User: The target is a type II secretory pathway protein from Aliiglaciecola.

Target sequence: MVKLLSASADSVIHEVYGARALHAAQSSMERNIKEAFPLTQDGSGSCDSLSTFSFASVPGLQNCLSVSSCTLTTGFVDETTQYYHFESTGICTAGKVTASRTVAVDAIVE

Starting nanobody, numbered sequentially: QVQLVETGGGLVQPGGSLRLSCTASGFDFGSSYMTWYRQAPGKQRELVAVIGGRNGLTNYTDSVRGRFTISRDNTKNMVYLQMNSLKPEDTAVYYCNVLATDSWGQGTQVTVSS

In silico complex, binder last:
């Protein structure tokens, strides 16, 4: 009885924190893309990077963090074509239970 | 099944150094992000460092940047954390993990005390 009830509670926490992990991943994907393609057009986008972010100060996501990467590949077709691969993983923890979600975006700039 | 074994912890004086090791199995190690977390008494587990699989990129939480170095050996499925200039606030149980998994090892205790 006790072990069954405890397992049920962990399963519900996993489902709730999975949705929060997705929100963390999506929020960080937006930042990831903005860092690679900044609005200012000063010629200083940021890629070939790995970043982390803590959502401790964000209501609803206090137990969450994210790990995001940008990878830039050039020179396959011609010297002006750029291939970007973005990944963002959101991770939320409740006690010993961890939920995570990963989102990815590819972009081609000619 | 993901298995993670942390070793290398111990007691050191402030300013000292330790090197933690993590042996990992049960997943595609070479393509996975590997992480170190730590948990001090009465605190939540916090991310300390991350290293990418194929791209080798790294990042660190601000409190350890410049003092800790994460590295990996894909031929041995091992991840390392070199900890220099240790401070009492680094005292914690250190865990390695693969990103996006719910499996944890026993961790290794690091105590920084004079």

Advisor: All structures and binding outcomes here are computational predictions, not measurements.

User: What happens with L57R, A100D and D102E in the nanobody?

Advisor: This candidate is expected to reduce affinity sharply. In CDR2, L57 lies against the target's D48, S49 and L50, while A100 and D102 in CDR3 only graze the target. The candidate has no reliable pose, so its new contacts are unknown and no single replacement can be blamed.

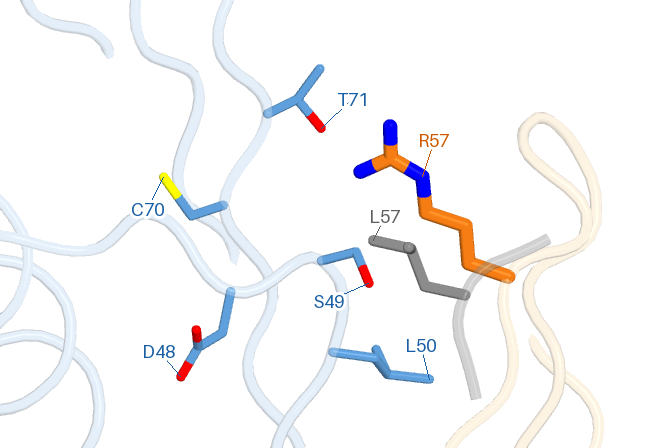
L57R beside target D48, S49 and L50, with the old side chain gray, the new one orange and target residues blue. Each close-up shows one of several predicted models, with close polar atoms joined by dashes; only those that persist from model to model count as bonds in the text.

User: How about N59Y, L99Y and D102L?

Advisor: A large drop in affinity is predicted. N59 in CDR2 hydrogen-bonds to the backbone of target L50, and L99 in CDR3 rests on target V67, T89 and I91. Bulky tyrosines might crowd both sites, though no dependable pose emerges to show it.

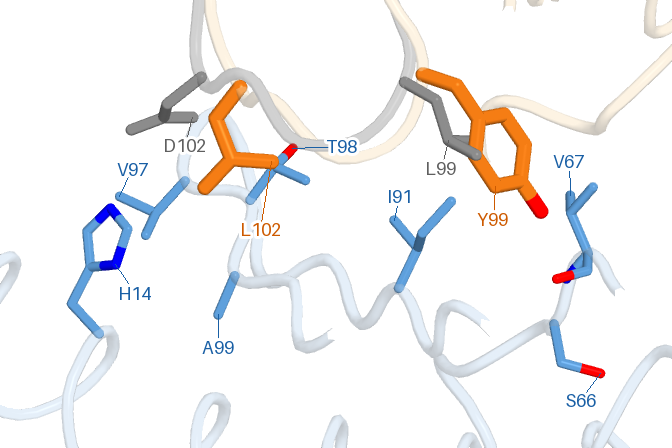
L99Y and D102L laid onto the earlier pose, near target V67, I91 and T98.

User: And Y33L with I51Q?

Advisor: The pair is expected to reduce affinity greatly, leaving the pose uncertain. Y33 in CDR1 leans on target L50 and hydrogen-bonds to target S69, a bond leucine's side chain cannot make. I51 scarcely reaches the target, but a polar glutamine there could unsettle the nanobody's own packing.

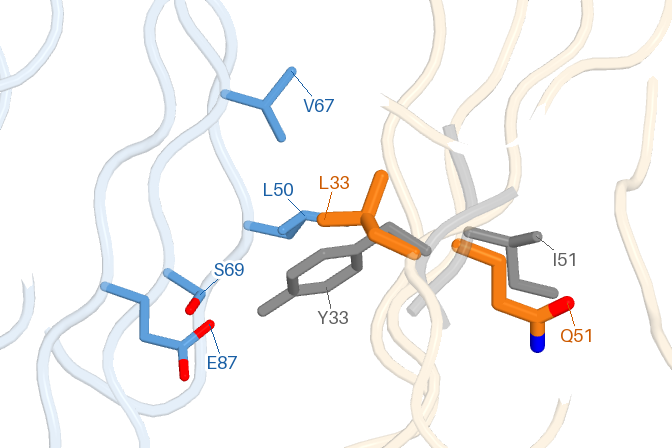
Y33L and I51Q with target L50, V67, S69 and E87.

User: What do I51L and L99T do?

Advisor: Predicted affinity falls steeply, and the binder has no clear placement. I51L is chemically mild and lies at the edge of the contact. Threonine is shorter and more polar than L99, so it may cover the largely nonpolar target patch of V67, T89 and I91 poorly.

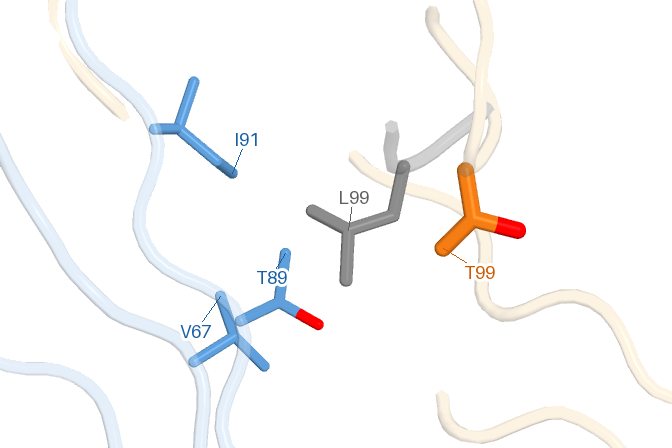
L99T laid onto the earlier pose, facing target V67, T89 and I91.

User: What about V50I, L57E and D102N?

Advisor: These are expected to reduce affinity substantially. The binder's V50 and L57 both touch the target's L50. Isoleucine adds bulk there, and glutamate would bring a negative charge near target D48. Either could hurt, but the modelled pose is too uncertain to say.

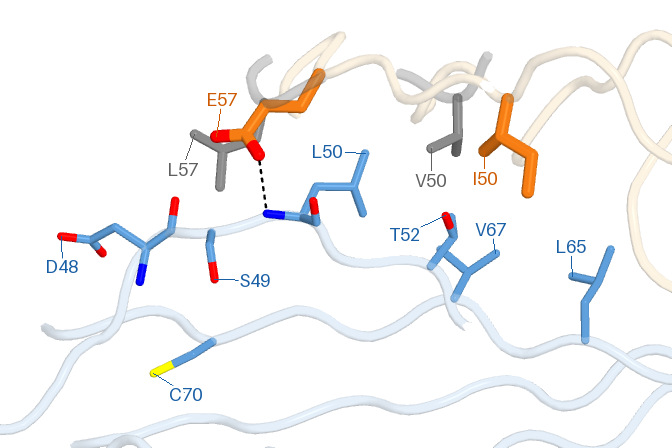
L57E and V50I near target D48, L50 and V67.

User: What does G52S do alone?

Advisor: It is expected to enhance affinity, and this candidate becomes the incumbent. Glycine and serine at this CDR2 position both just brush target L50, so the contacts do not explain the gain. Serine might steady the loop, being less flexible than glycine.

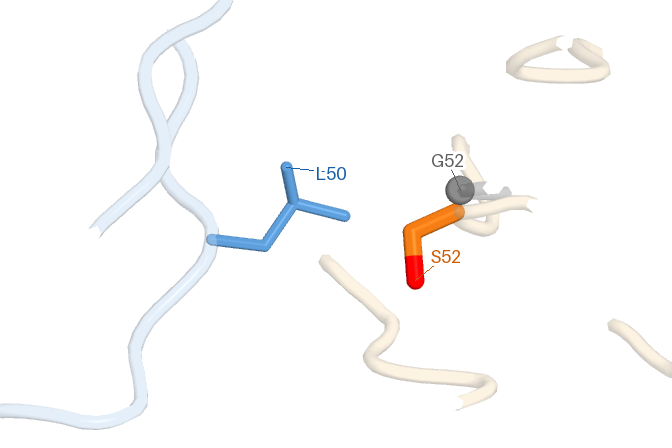
G52S next to target L50.

User: With S52 in place, how does L99R fare?

Advisor: It is expected to reduce affinity drastically, and no credible pose remains. As the only replacement, it shows that position 99 matters in its own right. A long, charged arginine probably suits target V67, T89 and I91 much less well than a compact, hydrophobic leucine.

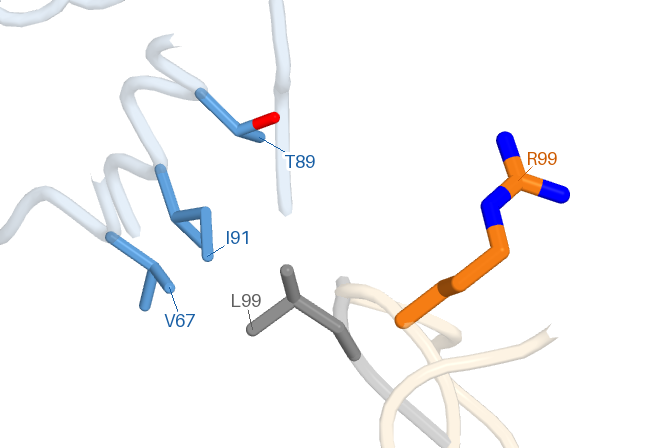
L99R laid onto the earlier pose, by target V67, T89 and I91.

User: And N59T with L99P?

Advisor: Affinity is predicted to fall far below the incumbent's, with the pose unresolved. N59 bonds to the backbone of target L50 and sits against L50 and S51, which a shorter threonine may not reach. Proline would both remove leucine's nonpolar tip and constrain the CDR3 backbone.

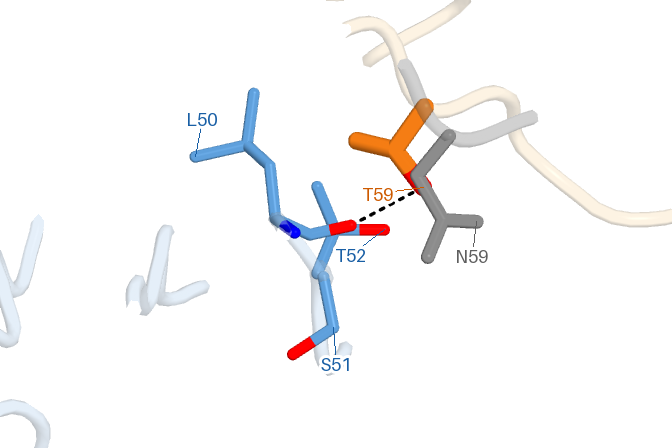
N59T alongside target L50, S51 and T52.

User: What about L57R by itself?

Advisor: Alone, it is expected to reduce affinity severely. Arginine might seem a good partner for target D48, but the model finds no convincing complex. The inference is that leucine's fit along target D48, S49 and L50 matters more than a possible charge pair.

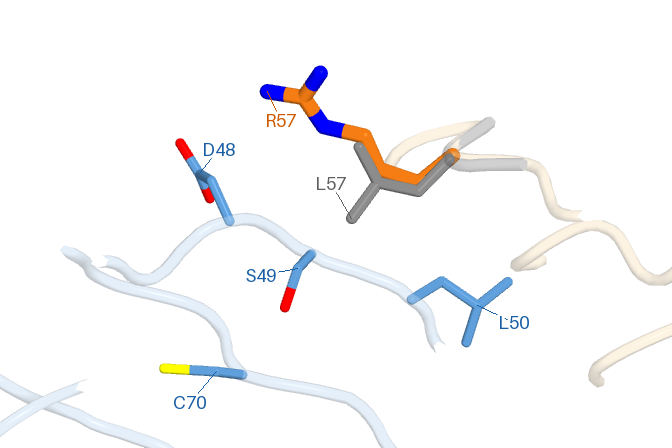
L57R with target D48, S49, L50 and C70.

User: How do L57F and L99I compare with the incumbent?

Advisor: They are expected to reduce affinity by a wide margin, with no trustworthy pose. Both stay hydrophobic, but one puts a rigid ring by target L50 and the other branches closer to the backbone by target V67 and I91. Shape therefore seems to matter at one site at least.

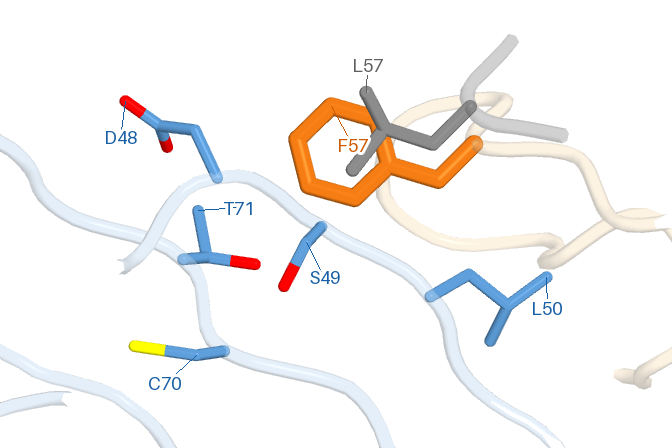
L57F near target D48, S49 and L50.

User: And L57F, L99N and D102Y?

Advisor: The prediction is much weaker binding and an undefined pose. In the incumbent, D102 hydrogen-bonds to target T98, including its backbone, and a large tyrosine may not preserve that. Asparagine also makes position 99 polar, while position 57 again takes a ring, so the causes cannot be separated.

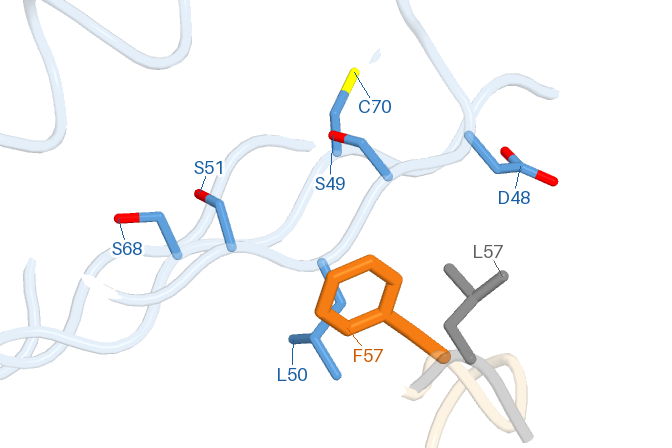
L57F laid onto the earlier pose, among target D48, S49, L50 and S51.

User: What comes of N55H, N59E and L99R?

Advisor: Together they are expected to reduce affinity heavily, without a settled pose. N55 in CDR2 hardly meets target T71, while glutamate at 59 lacks asparagine's side-chain hydrogen-bond donor. L99R is damaging enough alone that little can be learned about the other two.

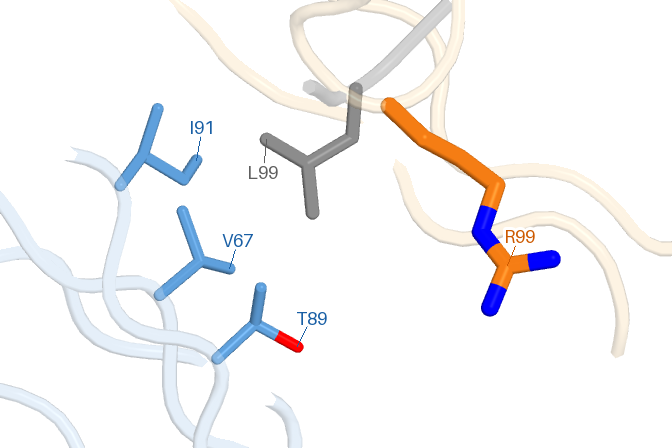
L99R laid onto the earlier pose, opposite target V67, T89 and I91.

User: What about S52P, T58K and D102G?

Advisor: A major loss of affinity is expected, and the binder cannot be placed with confidence. S52 and T58 only skim target L50, although proline could distort CDR2. Glycine at 102 leaves no side chain to bond with target T98.

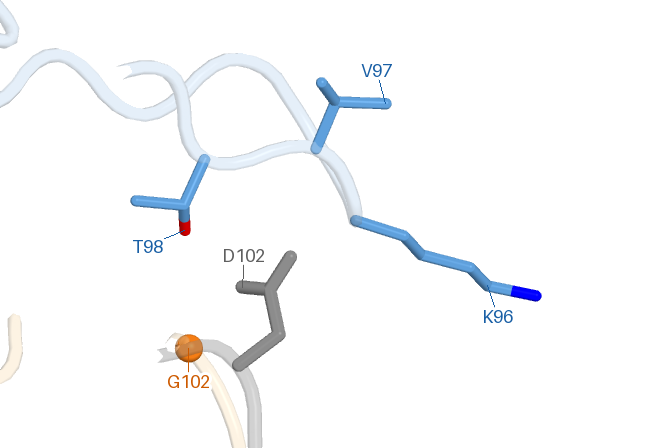
D102G laid onto the earlier pose, near target K96, V97 and T98.

User: And Y33N with V50A?

Advisor: This candidate is expected to reduce affinity. N33 keeps the hydrogen bond to target S69 but loses tyrosine's contact with target L50. A50 still touches that leucine, while L57 lets go of it. New contacts form from binder Q44 to target N63, S52 to target L50, and R54 to target T71, but apparently do not make up for the smaller side chains around L50.

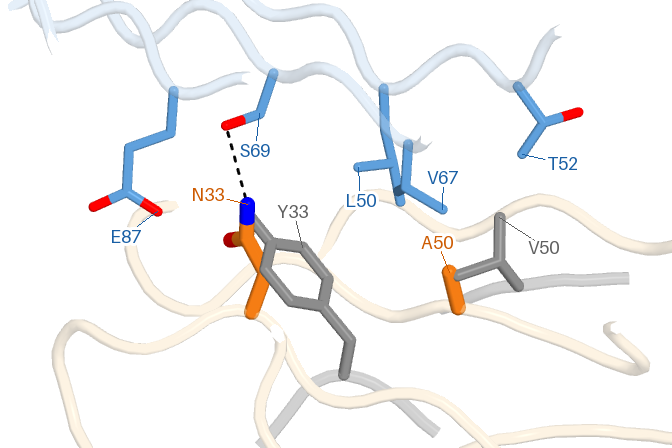
Y33N and V50A with target L50, V67 and S69.

User: How do Y33F, L57D and D102Q fare?

Advisor: They are expected to reduce affinity a great deal, and the pose is unreliable. Phenylalanine lacks the hydroxyl for bonding to target S69, aspartate trades L57's nonpolar surface for a charge near target D48, and glutamine removes the charge at 102. Any of these could contribute.

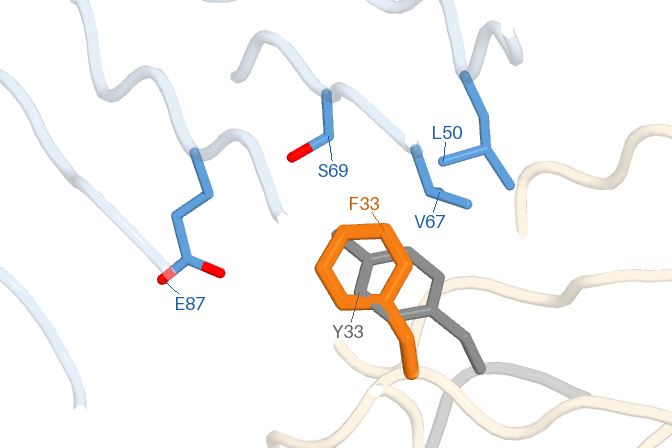
Y33F facing target L50, S69 and E87.

User: What about V50T, T58V and L99I?

Advisor: Modelled affinity drops markedly, with no firm pose. Threonine puts a hydroxyl where binder V50 meets target L50, and isoleucine reshapes the contact with target V67, T89 and I91. T58 is peripheral, so those two are the likelier causes, though neither is tested alone.

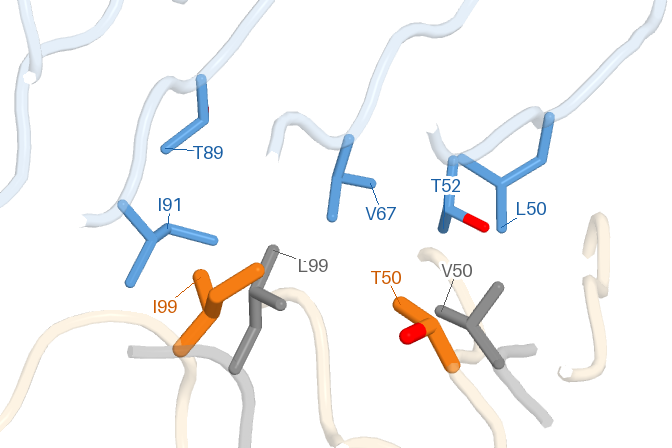
L99I and V50T with target L50, V67, T89 and I91.

User: What happens with Y33K and D102E?

Advisor: The pair is expected to enhance affinity and becomes the incumbent. K33 keeps the contact with target L50 and the hydrogen bond to S69, and adds a salt bridge to target E87. Lysine suits this spot, with a nonpolar stem and a charged tip.

E102, longer than aspartate, gives up the hydrogen bonds to target T98 for ones to H14 and S100, including the S100 backbone, and lies against target H14, T98 and A99. Binder L99 loses touch with target I91. Both replacements make plausible gains, so the credit cannot be divided.

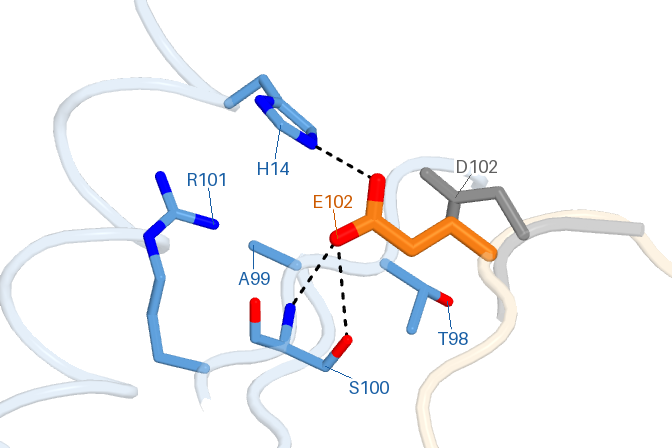
D102E with the old binder laid onto the new pose, near target H14, T98, A99 and S100.

User: On that incumbent, what do D28E, A100D and T101G do?

Advisor: They are expected to enhance affinity, making this the new incumbent. Position 28 in CDR1 has no lasting target contact either way. D100 keeps the backbone hydrogen bond that A100 makes to target S100, and G101 faintly touches target T98. Binder L99 regains target I91, perhaps because CDR3 settles differently, but no one replacement can be credited.

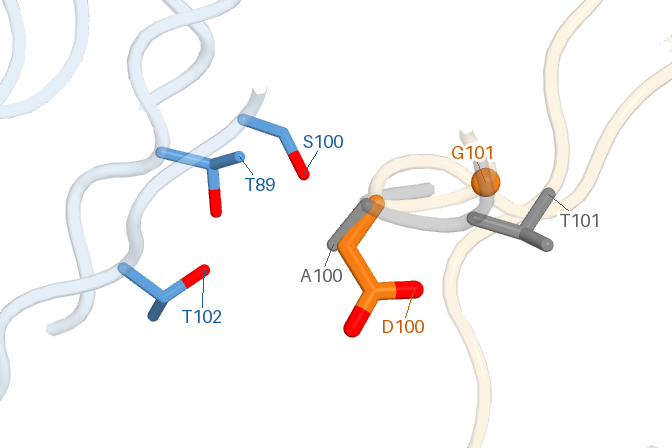
A100D and T101G near target T89, S100 and T102.

User: Which design is best overall?

Advisor: This last incumbent, carrying D28E, Y33K, G52S, A100D, T101G and D102E. It is expected to enhance affinity greatly over the start, and its interface is predicted with confidence.

Final sequence: QVQLVETGGGLVQPGGSLRLSCTASGFEFGSSKMTWYRQAPGKQRELVAVISGRNGLTNYTDSVRGRFTISRDNTKNMVYLQMNSLKPEDTAVYYCNVLDGESWGQGTQVTVSS

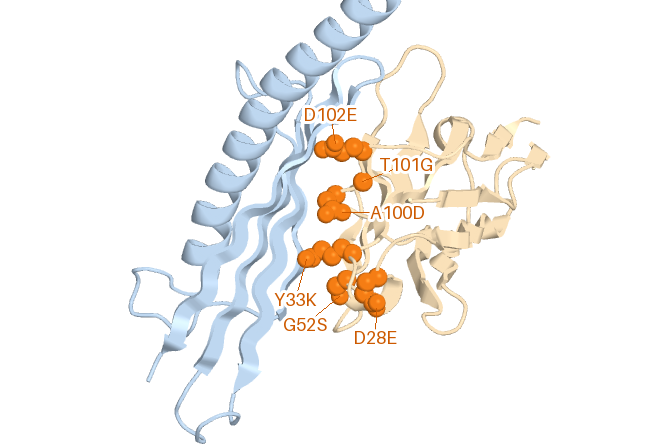
The final complex, with the target pale blue, the binder pale orange and side chains that differ from the start as orange spheres.

User: What does this target want from a binder?

Advisor: The predictions favor nonpolar cover for a surface made largely of strands. Binder V50, L57 and the stem of K33 surround target L50, L99 rests on target V67, T89 and I91, and framework L47 lies on target T52 and L65.

They also favor polar groups with the right reach: lysine at 33 for target S69 and E87, asparagine at 59 for the L50 backbone, and glutamate at 102 for target H14 and S100. The backbone of binder D100 bonds to target S100, and framework W104 to target T98. Serine is preferred over glycine at 52.

The clearest thing to avoid is arginine at 57 or 99. Every other candidate that replaces either leucine, or V50 or N59, is also predicted to bind less well, even with similar side chains. Those replacements all come in combinations, however, and a combination can hide a tolerated or useful change, as A100D and D102E illustrate.